User: The target is an HPt domain-containing protein from Nitritalea halalkaliphila: MYDFGYLKEITDHDQELMQQVVDEFLLLCEESTAAFSHASSAQDPALLYNFAHKIKPNLVMLGVPKSLVQEVVYLEASGKAATWTEELQARIEQVISLLQVLRRELASATL

The starting minibinder is: MSDKEIAEETLRLMKELGYENAYKRFKELVEQFPDKESGAYSGPIAVLMEGLKEKLKKKLKKENQ

Structure prediction before any mutation:
């Protein structure tokens, strides 16, 4: 659920730099899933917005499917508008699940 | 240095070194985050930007020697 092609082009295939970036993203994934879970239970739109906004460019950098990016855009927009619905809570859980899959795949990836 | 200043310096170095594909891709990425409130400094993109800037400065210095 990722593509290193973008990162490889940007870094000119610098494996050490690419690994540093991926390791930092694994941390961001853990932080973001925790933040999304807390935002959902506390119905905290600022927390939802902040982490959706922060992780979005990082997902693009890792070549994730546009469908996942669009789900994160939905969370970002909902947090900014403070529009809290049952649909939003279901979509937050979907994003958490997808980020957990992404984290597991990246943690086992070879650069 | 701000995220914007770091990104602009990195783009400049890519252009000077003729890294046209990297320039295009990095420019597209940078346009997706706002200035200092993007979180880029504290995340994977901050690591990328600082690492690229230093790598490209070293390459430019070698080419000029």
């Amino acid at each position: 659920m990722y593509d290193f092609g973008y990162l490889k082009e940007i870094t000119d295939h610098d494996q050490e730099l690419m690994q540093q970036v991926v390791d930092e993203f694994l941390l961001l994934c853990e932080e973001s899933t925790a933040a999304f879970s807390h935002a959902s239970s506390a119905q905290d739109p600022a927390l939802l917005y902040n982490f959706a906004h922060k992780i979005k460019p990082n997902l693009v950098m890792l070549g994730v499917p546009k469908s996942l990016v669009q789900e994160v855009v939905y969370l970002e927009a909902s947090g900014k508008a403070a529009t809290w619905t049952e649909e939003l809570q279901a979509r937050i859980e979907q994003v958490i699940s997808l980020l957990q899959v992404l984290r597991r795949e990246l943690a086992s990836a070879t650069l | 240095m701000s995220d914007k200043e770091i990104a602009e310096e990195t783009l400049r170095l890519m252009k000077e070194l003729g890294y046209e594909n990297a320039y295009k891709r990095f420019k597209e990425l940078v346009e997706q985050f706002p200035d200092k409130e993007s979180g880029a400094y504290s995340g994977p993109i901050a690591v990328l930007m600082e690492g690229l800037k230093e790598k490209l400065k070293k390459k430019l210095k070698k080419e000029n020697q």

Where do they meet?

Reply: The binder's second and third helices and connecting loop cover a largely helical site. It includes the target's hydrophobic Tyr6, Ile10, Leu17, Val21, Pro57 and Met61, acidic Glu9, Asp12 and Asp14, and polar His53 and Asn58. All structures and outcomes here are computed, not measured.

User: Good or bad for binding: alanine in place of the binder's Asp3, methionine in place of Tyr19 and phenylalanine in place of Gln32?

Reply: Good, by prediction, and these swaps carry forward. Gln32 meets only the target's Val60, whereas phenylalanine also covers Lys56 and Pro57, plausibly burying more nonpolar surface. Met19 newly reaches the target's Asp12 and Ala3 makes no steady contact, but individual contributions are unresolved.

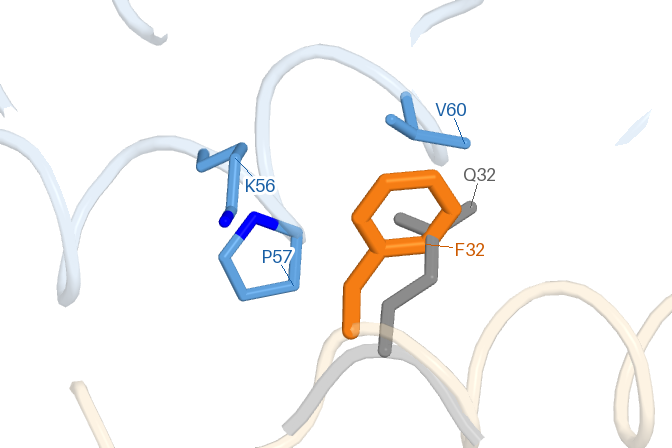
Phenylalanine in place of Gln32 beside Lys56, Pro57 and Val60, with the old side chain gray, the new orange and target residues blue. Here and below, any dashes link polar atoms that lie close in one sampled model; the description keeps to bonds found in a majority of the models.

User: Is binding lower or higher with lysine in place of Arg25, glutamine in place of Pro34 and tyrosine in place of Ser42?

Reply: Predicted lower than for the best design so far. Lys25 lacks arginine's salt bridge to the target's Glu9, and Tyr42 trades a hydrogen bond with Asn58 for one with Glu31. Gln34 loses a faint contact with His53. The original polar pairings may fit better.

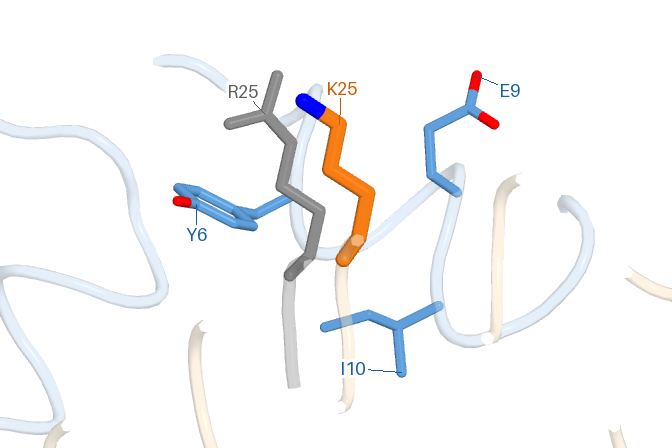
Lysine in place of Arg25, near the target's Tyr6, Glu9 and Ile10.

User: Is the interface damaged by arginine in place of Met14, tyrosine in place of Phe32 and alanine in place of Leu48?

Reply: Yes, predicted binding suffers greatly. Leu48 rests against the target's Ile10 and Val21, which alanine only grazes, probably leaving a hollow. Tyr32 loses the target's Lys56, though Arg14 adds backbone hydrogen bonds.

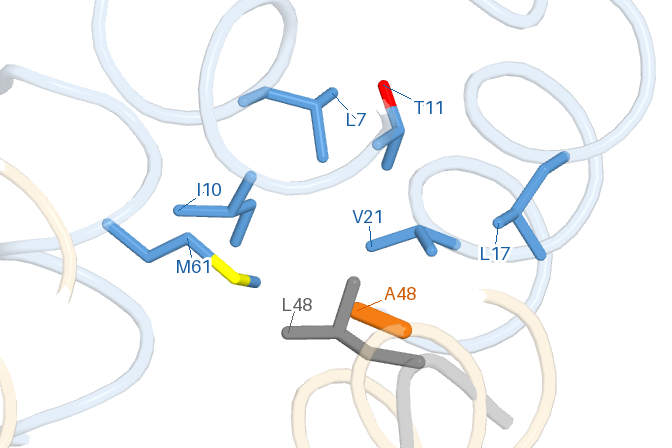
Alanine in place of Leu48, among the target's Ile10, Leu17, Val21 and Met61.

User: With lysine in place of Phe33 and glutamate in place of Lys36, is binding worse than for the best design so far?

Reply: No, it is predicted to be better, and both swaps stay. Position 33 gives up packing against the target's Pro57, but it and the binder's Pro34 gain backbone hydrogen bonds with His53, perhaps seating the loop better. Glu36 just brushes the target's Tyr49.

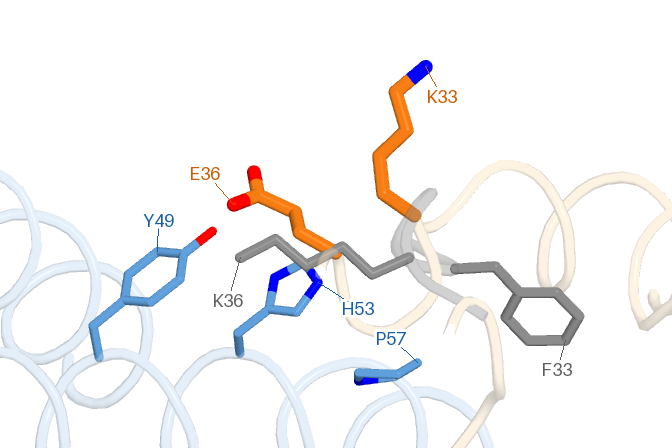
Lysine in place of Phe33 and glutamate in place of Lys36, near the target's Tyr49, His53 and Pro57.

User: Good or bad: asparagine in place of Gly43, histidine in place of Pro44 and asparagine in place of Ile45?

Reply: Very bad, by prediction, with no reliable bound arrangement emerging. Pro44 and Ile45 ordinarily cover the target's Phe25, Leu28, Pro57 and Asn58. Polar replacements may suit this mostly nonpolar patch poorly.

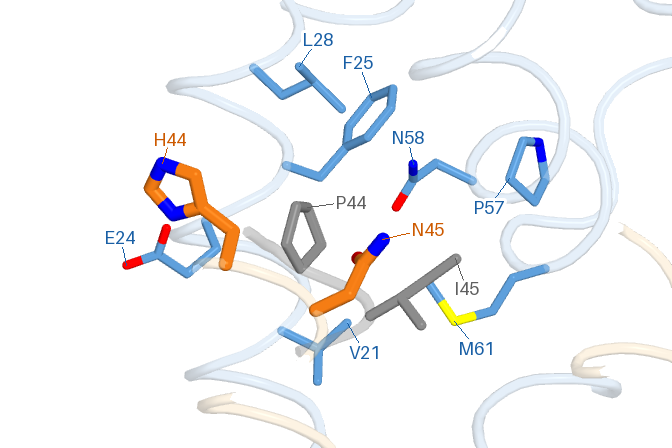
Histidine in place of Pro44 and asparagine in place of Ile45, overlaid on the earlier pose near the target's Phe25, Pro57 and Asn58.

User: Is binding lower or higher with valine in place of Met14, histidine in place of Ala22 and arginine in place of Lys59?

Reply: Much lower, as modelled. His22 hydrogen-bonds to the target's Asp12, but Arg59 loses lysine's salt bridge there. Positions 14 and 22 also leave the target's Ile10, so one new bond seems poor compensation.

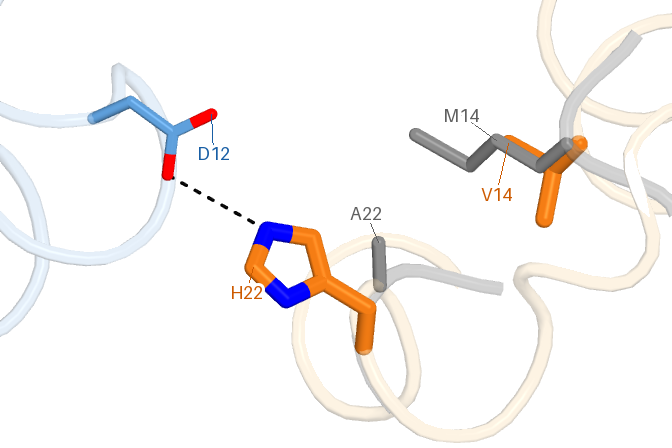
Histidine in place of Ala22 and valine in place of Met14, with the old binder overlaid on the new pose near the target's Asp12.

User: Do arginine in place of Ser42 and valine in place of Gly51 damage the interface?

Reply: Yes, predicted binding suffers badly. Arg42 loses serine's hydrogen bond to the target's Asn58. Val51 presses on Leu17, which glycine only skims, and the binder shifts, suggesting limited room.

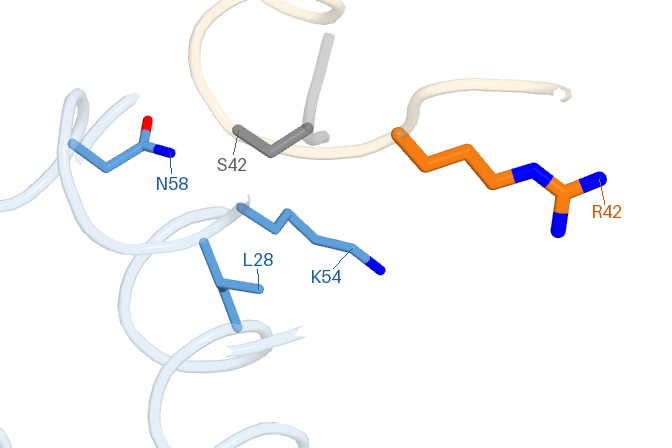
Arginine in place of Ser42, near the target's Leu28, Lys54 and Asn58.

User: Is binding worse with isoleucine in place of the binder's Thr10, proline in place of Glu20 and lysine in place of Glu63?

Reply: No, it is predicted to be better, and all three carry forward. None steadily touches the target before or after, although the binder's Lys55 gains a salt bridge to Glu16. Any benefit is presumably indirect, perhaps through helix stability or charge.

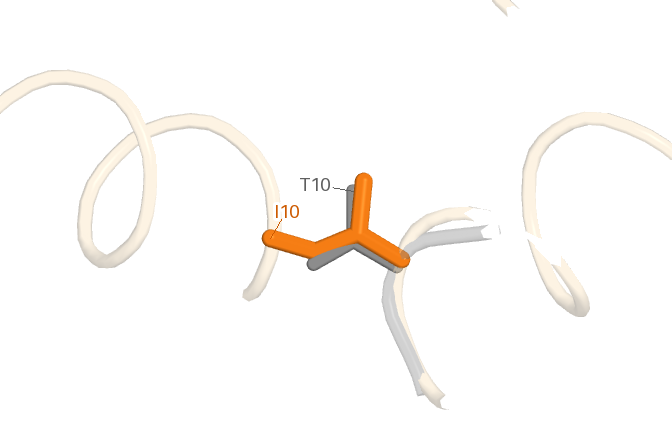
Isoleucine in place of the binder's Thr10, with no target residue close enough to draw.

User: Good or bad: phenylalanine in place of Met14, tryptophan in place of Arg25 and valine in place of Leu48?

Reply: Bad, by prediction. Phe14 settles against the target's Ile10, but Trp25 and the shorter Val48 both leave it. Uncharged tryptophan also forfeits the salt bridge to Glu9.

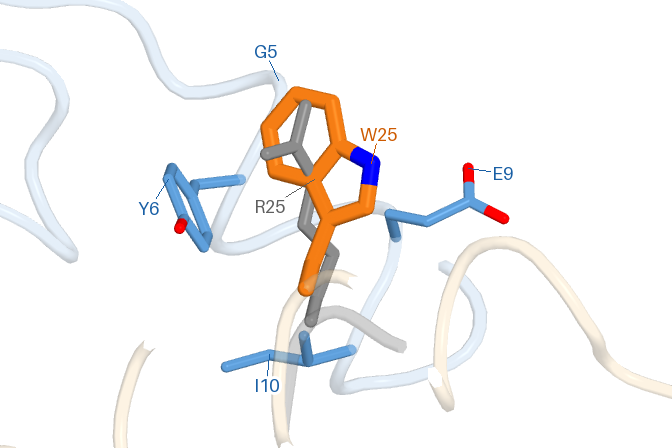
Tryptophan in place of Arg25, near the target's Gly5, Tyr6, Glu9 and Ile10.

User: Is binding lower or higher with leucine in place of Phe26, isoleucine in place of Leu48 and tryptophan in place of Gly51?

Reply: Far lower, as computed. Leu26 and Ile48 both lose the target's Ile10, while bulky Trp51 leans on Leu17. Shape seems to matter beyond hydrophobicity.

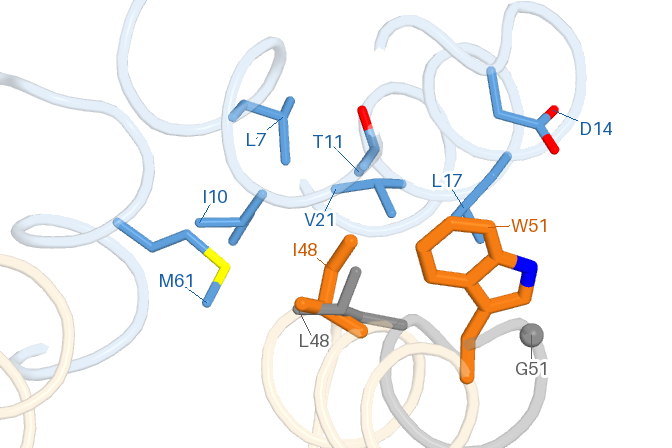
Isoleucine in place of Leu48 and tryptophan in place of Gly51, near the target's Ile10, Leu17 and Val21.

User: Is the interface damaged by glutamate in place of Leu29, leucine in place of Val47 and arginine in place of Lys55?

Reply: Yes, predicted binding suffers severely. Glu29 touches the target's Tyr6 but abandons Ile10, Pro57 and Met61, a greasy patch unsuited to charge. Leu47 and Arg55 retain their predecessors' contacts, making position 29 the likeliest cause.

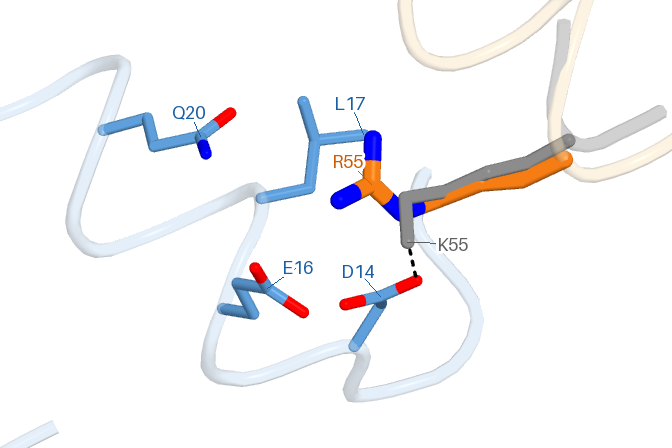
Arginine in place of Lys55, near the target's Asp14, Glu16 and Leu17.

User: Is binding worse with isoleucine in place of Leu29, aspartate in place of Glu36 and isoleucine in place of Pro44?

Reply: Yes, predictions make it far worse. Ile44 reaches the target's Val21 and Met61, but the binder shifts, Ile29 meets only Tyr6, and Asp36 leaves Tyr49. Branching close to the backbone may spoil the fit.

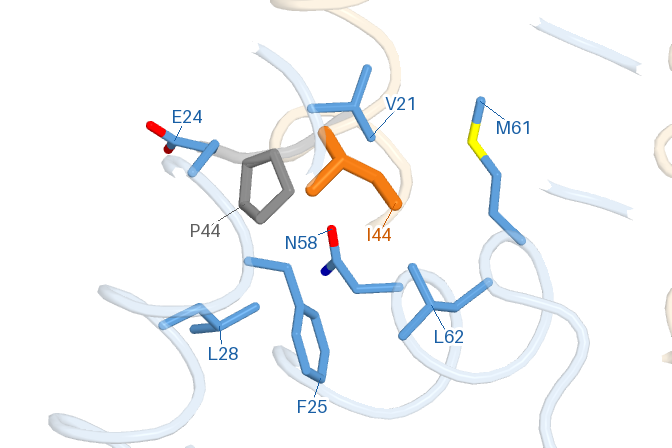
Isoleucine in place of Pro44, near the target's Val21, Phe25, Asn58 and Met61.

User: Good or bad: alanine in place of Leu29 and serine in place of Pro34?

Reply: Very bad, as modelled. Ala29 keeps only the target's Met61, apparently too short to span leucine's patch. Ser34 loses the backbone hydrogen bond with His53, perhaps because the loop loosens.

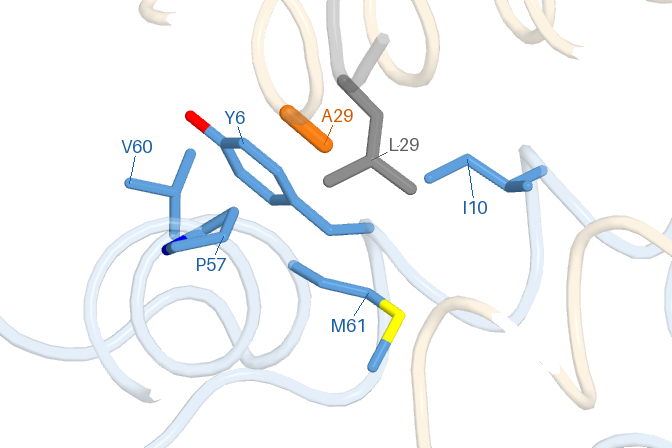
Alanine in place of Leu29, near the target's Ile10, Pro57 and Met61.

User: Is binding lower or higher with serine in place of Ala22, leucine in place of Ile45 and arginine in place of Lys55?

Reply: Predicted lower. Leu45 loses the target's Asn58, but Ser22 adds a hydrogen bond to Glu9's backbone and Arg55 keeps both salt bridges. These modest changes leave the decline largely unexplained.

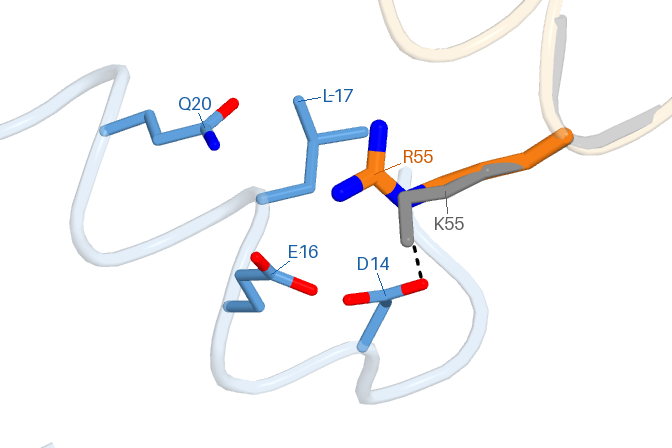
Arginine in place of Lys55, beside the target's Asp14, Glu16 and Gln20.

User: Do arginine in place of the binder's Ile6 and methionine in place of Lys33 damage the interface?

Reply: Yes, predicted binding drops sharply. Positions 33 and 34 both lose their backbone hydrogen bonds with the target's His53. Position 6 has no steady target contact either way, though arginine might disturb the binder's fold.

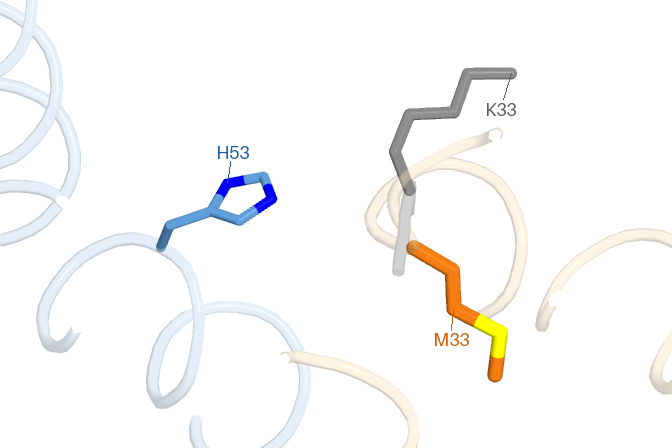
Methionine in place of Lys33, near the target's His53.

User: Is binding worse with arginine in place of Met14 and proline in place of Glu36?

Reply: Yes, far worse by prediction. Arg14 only skims the target, like methionine. Pro36 leaves the target's Tyr49, and the binder's Asp35 loses its hydrogen bond to Asn50, suggesting that proline distorts the loop.

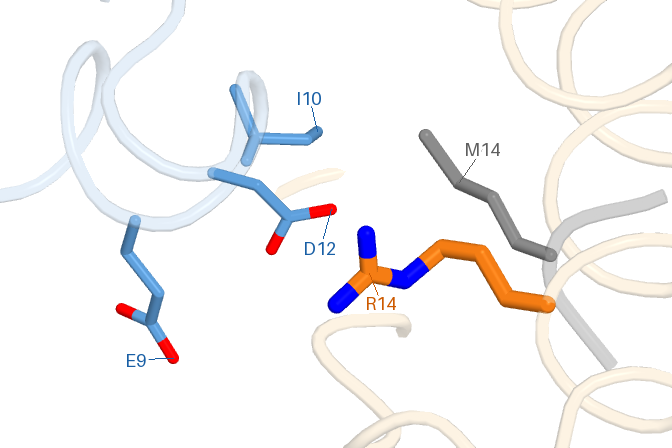
Arginine in place of Met14, near the target's Glu9, Ile10 and Asp12.

User: Which design is best overall?

Reply: Predicted to bind far better than the start, with a confidently modelled interface, it is: MSAKEIAEEILRLMKELGMPNAYKRFKELVEFKPDEESGAYSGPIAVLMEGLKEKLKKKLKKKNQ

It carries Ala3, Ile10, Met19, Pro20, Phe32, Lys33, Glu36 and Lys63.

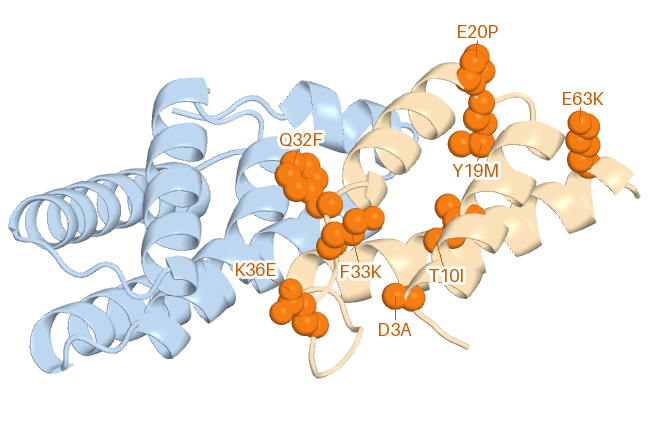
The final complex, with the target pale blue, the binder pale orange and side chains differing from the start as orange spheres.

User: What does this target want from a binder?

Reply: Since the swaps come in groups, single-position lessons are inferences. The predictions favor a closely fitted hydrophobic center: the binder's Ala22, Phe26, Leu29 and Leu48 around the target's Ile10, with Phe32 and Ile45 on Pro57, and Pro44 against Phe25 and Leu28.

At the rim, they favor positive Arg25, Lys55 and Lys59 facing the target's Glu9, Asp14, Glu16 and Asp12. They also favor a binder loop that hydrogen-bonds to the target's Asn50, His53 and Asn58.

They disfavor shrinking or reshaping the binder's Leu29 and Leu48, putting polar groups at 29, 44 or 45, adding bulk at 42 or 51, and disturbing the loop from 33 to 36.